Student: A phenylalanine on a strand, near two helical arginines, marks this site on prefoldin subunit alpha from Methanosarcina acetivorans.

The target is: MAEVSEEIRNLAARHQELQRQAEALRQEMGMIQTSISSCDQTIVTINELKAASEAGKPAETMVPVGFGSYVYAEVKNPDRIIVNLGAEFSAEETAEEAIETLNRRKEQLTKILEQMNASLTRLTQGMQTLEAEAAKLQPGQA

The starting nanobody is: QWQLVESGGGLVQAGGSLRLSCTASGRVSLVTNTGWYRQTAGNEREWVAFILFDGGIYYADSVKGRFTISRDNAKNTVYLQMNSLKPEDTAVYYCARTHDILGGRGSTTYWGQGTPVTVSS

The two are predicted to dock like this:
């Protein structure tokens, strides 16, 4: 009885740790998926603005002003894109250069997401194993 | 619980070379940008070189052609090879890492303690 109770507590502690790791991983994976989608949306926006400008039409977009509010604006030069490189530095790129940067970023994020998904699978399988082990030790197993 | 450990600084004659290392302890997120900054007394910190998680590399104009940034992911280490050093390169050099999943939005930057570099004429 005392030995079985200790084993159950040890299994529960291990399961809880795996669960914590899986939750953290899912959170980061979700942010990466959002970033991939944002790369795609940004590329579409850049291309739409370029196409409008080349056709002699207003390159119009909505500019966020905070708290979910926007104003309409006309983009004077859709070939000047500011890319944030770090907390204290940004660089100006052409539309073509920015699209290349966004595609390279998306490709690397996709590879990272695949690695994280494999890790999440291993954590989920580990938790399932611990649940099965604990079920064998509990009185009145159904 | 990132800790950044810089090494490789010191005293060198003008025209010489040094290699700085920045090693992260613990697990390294794959979505981080690493950069080197430098600061002289009484001046603002200036960026020197960056290597982005996606492989992009950038240099300040003052060091292009003389400095090379590189990364060894197996060792969680970023290097700055500094060649053809000038007295103007004298500064405390800092390693910084930025977690950049959302393109800078909500990013956190972690700083090393700094390693002094002195280039004598």
């Amino acid at each position: 009885m005392a030995e079985v109770s200790e084993e159950i507590r040890n299994l529960a502690a291990r399961h809880q740790e795996l669960q914590r790791q899986a939750e953290a991983l899912r959170q980061e994976m979700g942010m990466i998926q959002t970033s991939i989608s944002s790369c795609d949306q940004t590329i579409v926006t850049i291309n739409e603005l370029k196409a409008a400008s080349e056709a002699g039409k207003p390159a119009e977009t909505m500019v966020p002003v905070g708290f979910g509010s926007y104003v309409y604006a006309e983009v004077k030069n859709p070939d000047r894109i500011i890319v944030n490189l770090g907390a204290e530095f940004s660089a100006e790129e052409t539309a073509e250069e920015a699209i290349e940067t966004l595609n390279r970023r998306k490709e690397q994020l996709t590879k990272i997401l695949e690695q994280m998904n494999a890790s999440l699978t291993r954590l989920t399988q580990g938790m399932q194993t611990l649940e099965a082990e604990a079920a064998k030790l509990q009185p009145g197993q159904a | 619980q990132w800790q950044l450990v810089e090494s490789g600084g010191g005293l060198v004659q003008a025209g010489g070379s040094l290699r700085l290392s920045c090693t992260a302890s613990g697990r390294v997120s794959l979505v981080t940008n690493t950069g080197w900054y430098r600061q002289t007394a009484g001046n603002e910190r200036e960026w020197v070189a960056f290597i982005l998680f996606d492989g992009g590399i950038y240099y300040a104009d003052s060091v292009k052609g003389r400095f090379t940034i590189s990364r060894d992911n197996a060792k969680n280490t970023v290097y700055l090879q500094m060649n053809s050093l000038k007295p103007e390169d004298t500064a405390v050099y800092y390693c910084a890492r930025t977690h950049d999943i959302l393109g800078g939005r909500g990013s956190t930057t972690y700083w090393g303690q700094g390693t002094p570099v002195t280039v004598s004429s």

How should I read the comparisons?

Tutor: Every structure and binding outcome here is predicted rather than measured. Numbering runs sequentially along each chain, without an antibody scheme. Each mutant is made from the baseline, the best binder so far.

Student: Would you expect Y58V/L102S to destabilise the complex?

Tutor: Yes, it is likely slightly destabilised. Binder Tyr58 lies against target Leu85 and hydrogen-bonds to Glu93, whereas valine meets target Phe89 instead. Ser102 loses leucine's faint contacts. Either mutation could be responsible.

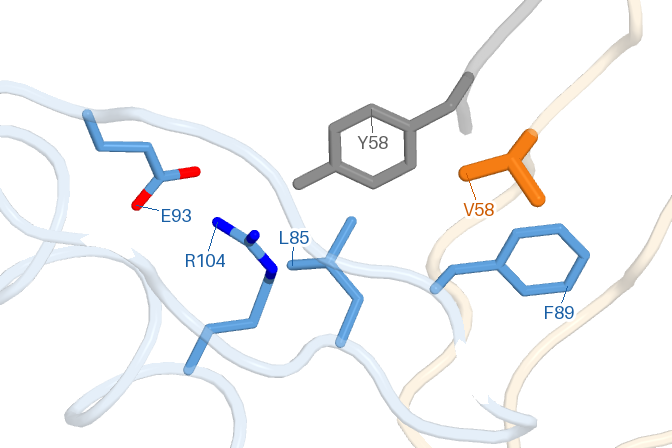
Y58V, with the old side chain gray, the new one orange, and target Leu85, Phe89, Glu93 and Arg104 blue. These views use one predicted model apiece and draw its polar contacts as dashes; some don't hold up in repeat predictions, and the text doesn't count them.

Student: True or false: S29H/I101N makes the nanobody a weaker binder.

Tutor: False; predicted binding barely shifts, so the baseline stays. The binder loses Ser29's hydrogen bond to target Glu28 and Ile101's contacts along that helix. New interactions, including a salt bridge from binder Asp100 to target Arg105, may compensate.

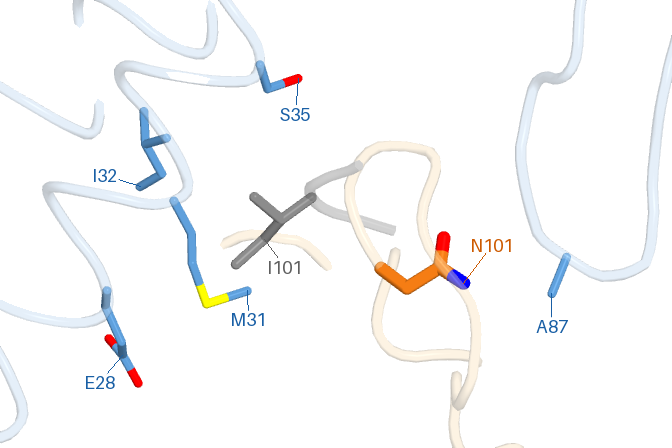
I101N, with target Glu28, Met31, Ile32, Ser35 and Ala87.

Student: Is binding preserved in the S107Q mutant?

Tutor: It is predicted to be preserved and slightly improved, making this the baseline. In CDR3, Ser107 has no stable contact, while the longer glutamine reaches target Gly86. Target Arg105 also switches its salt bridge from binder Asp54 to Asp100.

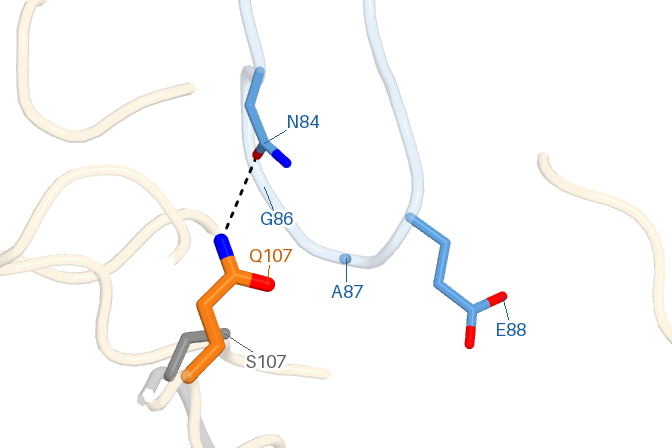
S107Q, with target Asn84, Gly86, Ala87 and Glu88.

Student: Suppose I claim the T98I mutant and the baseline bind about equally. True or false?

Tutor: False; the mutant is predicted to bind better and is carried forward. Both side chains meet target Ala87, but isoleucine plausibly suits its methyl group better than polar threonine does. Binder Tyr37 also replaces Phe50 against that alanine.

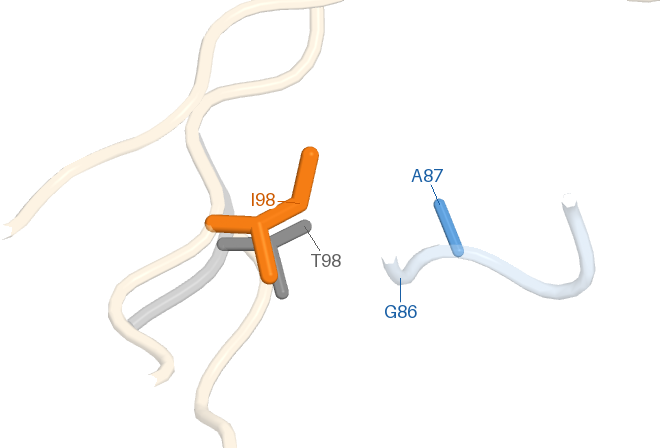
T98I, with target Gly86 and Ala87.

Student: Would you expect F50Y to destabilise the complex?

Tutor: Yes, it is likely destabilised. This CDR2 ring still lies against target Leu85 and Phe89, and the added hydroxyl bonds to Leu85's backbone. Binder Ile101 loses touch with target Glu28, but the contacts offer no clear explanation.

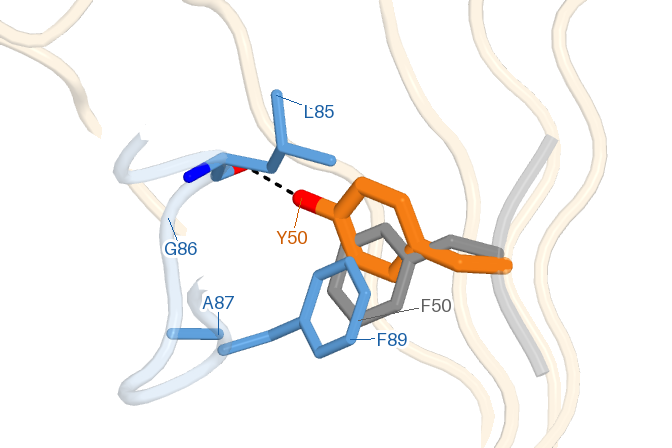
F50Y, with target Leu85, Gly86, Ala87 and Phe89.

Student: True or false: D54N/Q107H weakens binding.

Tutor: True, predicted binding becomes far weaker. In the baseline, binder Asp54 forms a salt bridge with target Arg104, and binder Gln107 grazes the target around Gly86. Asparagine removes that charge, but the mutant cannot be placed reliably, and neither mutation can be singled out.

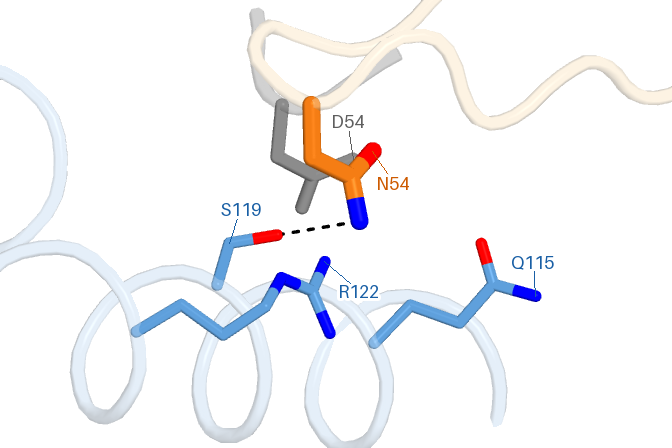
D54N, with the old binder overlaid on the new pose, and target Gln115, Ser119 and Arg122.

Student: Is binding preserved with F50N?

Tutor: No, it is predicted to fall. Binder Phe50 rests against target Leu85 and Phe89, whereas asparagine only skims Gly86, Ala87 and Phe89. Lost hydrophobic packing may contribute.

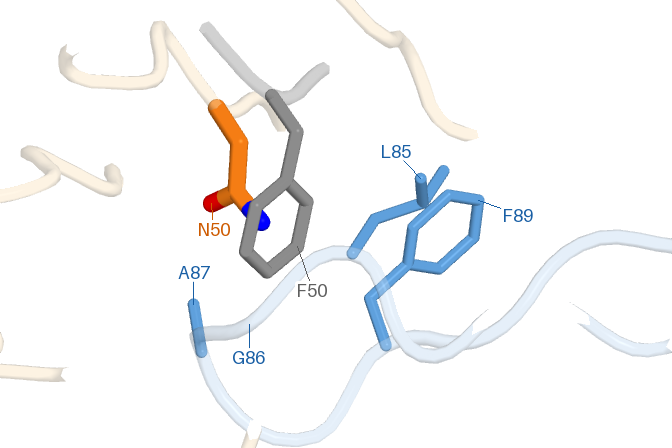
F50N, with target Leu85, Gly86, Ala87 and Phe89.

Student: My claim is that L30P/H99R binds about as well as the baseline. True or false?

Tutor: False; it is predicted to bind slightly better and becomes the baseline. Binder Pro30 keeps leucine's contact with target Ile112, while binder Arg99 forms a salt bridge with target Glu28, which histidine hardly reaches. The charge pairing may help, though this pair alone cannot show that.

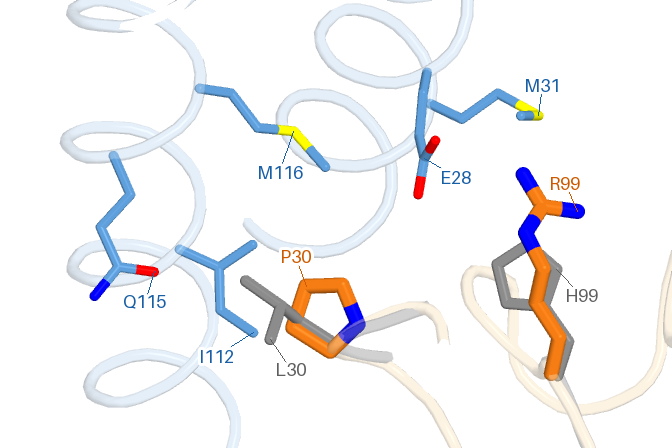
L30P/H99R, with target Glu28, Met31, Ile112, Gln115 and Met116.

Student: Should D54Y destabilise the complex?

Tutor: No, stability likely stays the same, as does the baseline. Tyrosine gives up the salt bridge to target Arg104 but lies along Arg104, Arg105 and Gln108 and bonds to Leu85's backbone. The negative charge therefore looks dispensable.

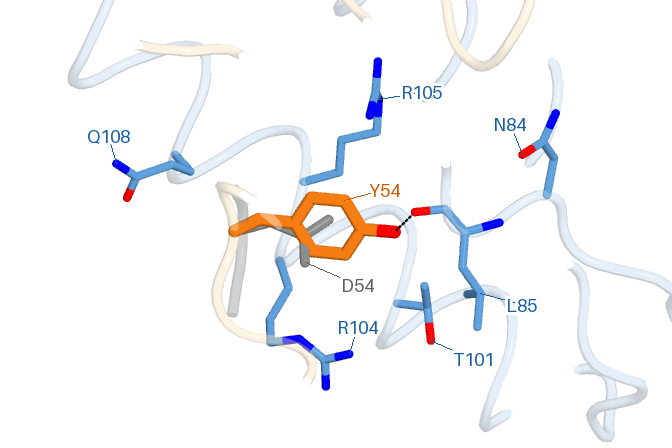
D54Y, with target Leu85, Arg104, Arg105 and Gln108.

Student: True or false: F50K/R99Y makes a weaker binder.

Tutor: False; modelled binding hardly moves, and neither mutation is kept. Binder Lys50 bonds to target Ala87's backbone, while binder Tyr99 replaces the salt bridge with packing against target Glu28 and Met31. Phe50 only brushes the target in this baseline, which may make it easier to replace.

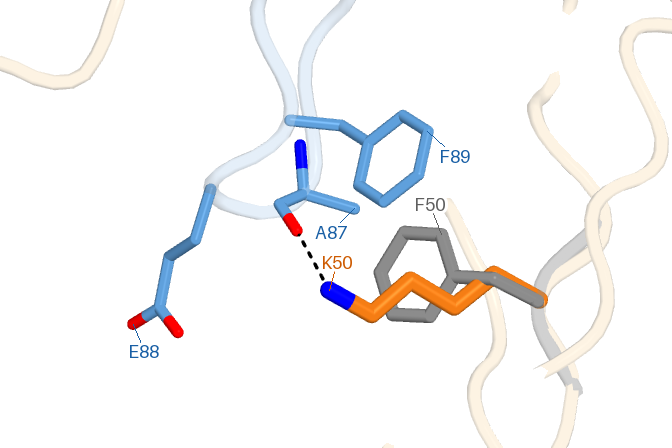
F50K, with the old binder overlaid on the new pose, and target Ala87, Glu88 and Phe89.

Student: Does S29N/V31T preserve binding?

Tutor: Yes, predicted binding is essentially preserved, and the baseline stands. In CDR1, Asn29 keeps serine's hydrogen bond to target Glu28. Binder Thr31 settles against target Ile32, which valine only grazes, but some polar contacts disappear elsewhere.

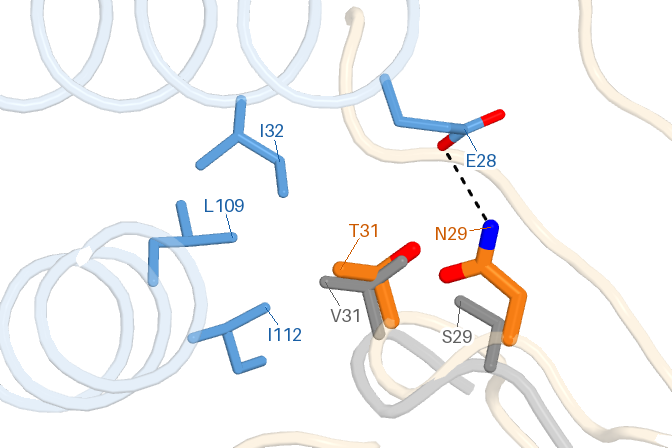
S29N/V31T, with target Glu28, Ile32, Leu109 and Ile112.

Student: The D100I mutant and the baseline bind about equally: true or false?

Tutor: False; the mutant is predicted to bind far worse, with no dependable placement. Binder Asp100's light contacts with target Gly86 and Arg105 don't explain so large a drop. It does form a salt bridge with that arginine in several other designs, so its charge may matter.

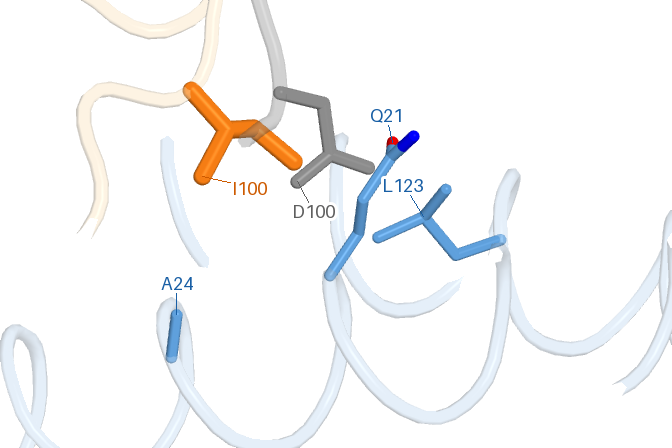
D100I, with the old binder overlaid on the new pose, and target Gln21, Ala24 and Leu123.

Student: Would you expect P30L to destabilise the complex?

Tutor: No, stability is likely unchanged, and proline stays. Either residue sits against target Ile112. This reversal suggests that H99R supplies the earlier slight gain.

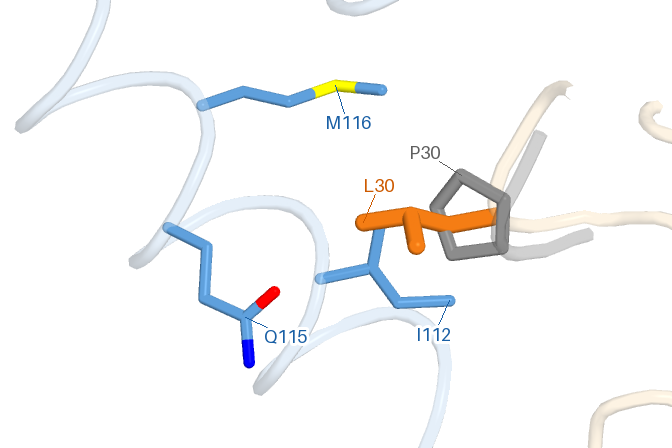
P30L, with target Ile112, Gln115 and Met116.

Student: True or false: I98W weakens binding.

Tutor: False; computed binding barely changes, so isoleucine remains. Tryptophan extends the contact from target Ala87 to Gly86 and Leu85, bonding to the latter's backbone. Binder Ile101 and Leu102 lose contacts with target Glu28 and Met31, perhaps cancelling the benefit.

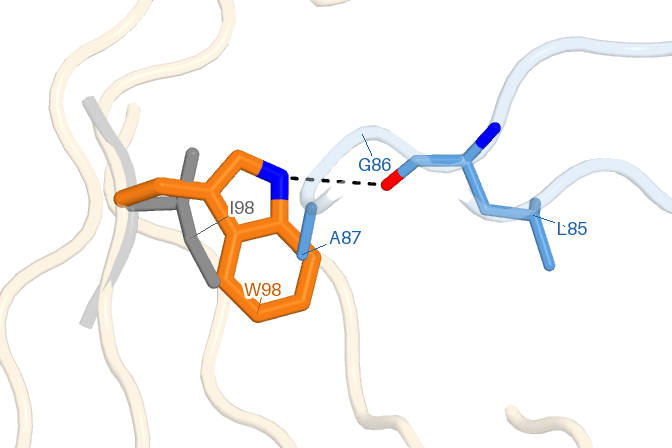
I98W, with target Leu85, Gly86 and Ala87.

Student: Is binding preserved in L52Y/D54W?

Tutor: It is predicted to improve slightly, and both mutations join the baseline. Binder Tyr52 keeps leucine's contact with target Leu85 and adds a hydrogen bond to Asn84's backbone. Binder Trp54 loses the salt bridge but covers target Thr101, Arg104, Arg105 and Gln108. Aromatic rings often suit arginines, though either mutation could supply the gain.

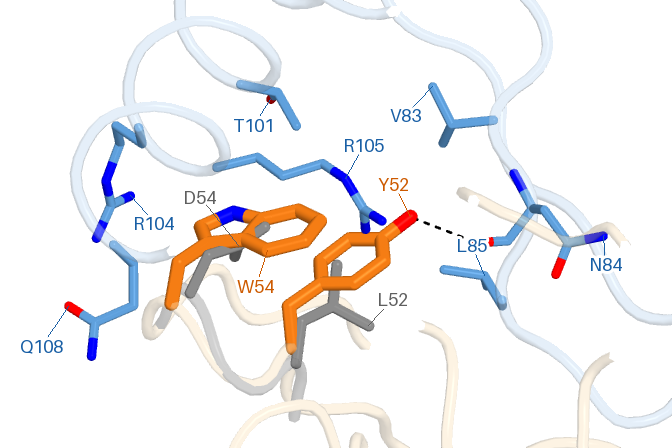
L52Y/D54W, with target Asn84, Leu85, Thr101, Arg104, Arg105 and Gln108.

Student: I claim W54Y binds about as well as the baseline. True or false?

Tutor: True, they are predicted to be about equal, and tryptophan stays. The smaller ring covers the same target residues.

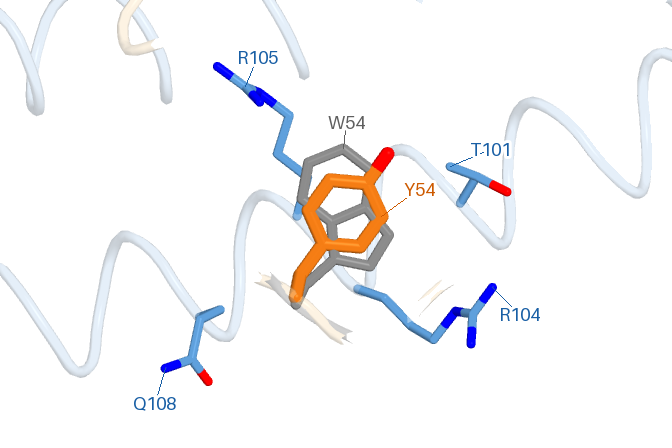
W54Y, with target Thr101, Arg104, Arg105 and Gln108.

Student: Would W54Q destabilise the complex?

Tutor: No, stability likely holds level, leaving the baseline unchanged. Glutamine loses target Thr101 but still lies along Arg104, Arg105 and Gln108, and its backbone bonds to Arg104. A ring seems unnecessary here.

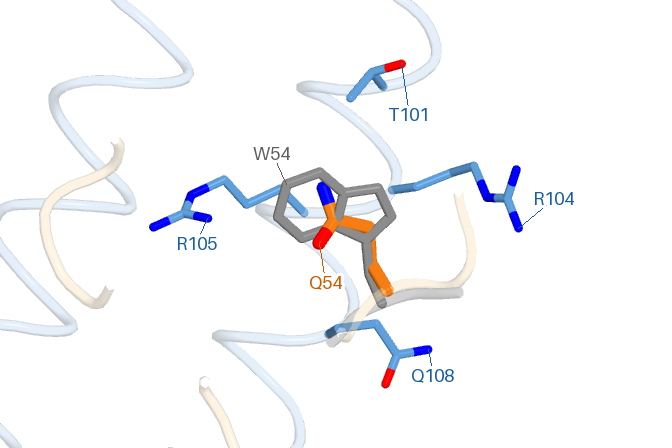
W54Q, with target Thr101, Arg104, Arg105 and Gln108.

Student: True or false: Y52T makes a weaker binder.

Tutor: False, it is predicted to bind more strongly and becomes the baseline. Threonine drops the bond to target Asn84 but still touches Leu85. Binder Asn33 and Tyr37 gain hydrogen bonds to the backbone of target Leu85 and Ala87, respectively, although binder Arg99 loses its salt bridge. The smaller side chain may let its neighbours approach more closely.

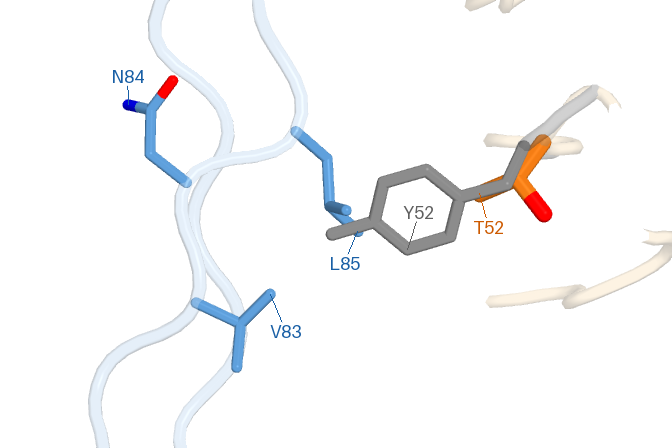
Y52T, with target Val83, Asn84 and Leu85.

Student: Which design is best overall?

Tutor: The one carrying L30P/L52T/D54W/T98I/H99R/S107Q, predicted to bind far better than the start, with a confidently modelled interface.

Its sequence is: QWQLVESGGGLVQAGGSLRLSCTASGRVSPVTNTGWYRQTAGNEREWVAFITFWGGIYYADSVKGRFTISRDNAKNTVYLQMNSLKPEDTAVYYCARIRDILGGRGQTTYWGQGTPVTVSS

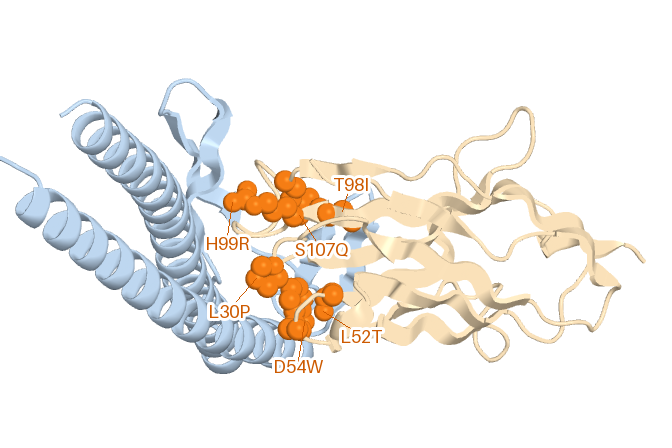
The whole final complex, with the target pale blue, the binder pale orange, and side chains that differ from the start as orange spheres.

Student: What does this target want from a binder?

Tutor: The predictions favor close, largely hydrophobic cover of the target from Leu85 to Phe89, supplied by binder Trp47, Phe50, Tyr58 and Ile98. They prefer a small threonine at binder position 52, with Asn33 and Tyr37 bonding to the target's backbone.

On the helices, binder Phe53 spans target Arg105 to Ile112, while binder Ile101 and Leu102 cover the area around target Met31. Binder position 54 accepts tryptophan, tyrosine or glutamine against the target's arginines, and position 100 favors aspartate, paired with target Arg105.

The predictions argue most strongly against D100I and the D54N/Q107H pair, plainly against tyrosine or asparagine at binder position 50, and mildly against Y58V/L102S.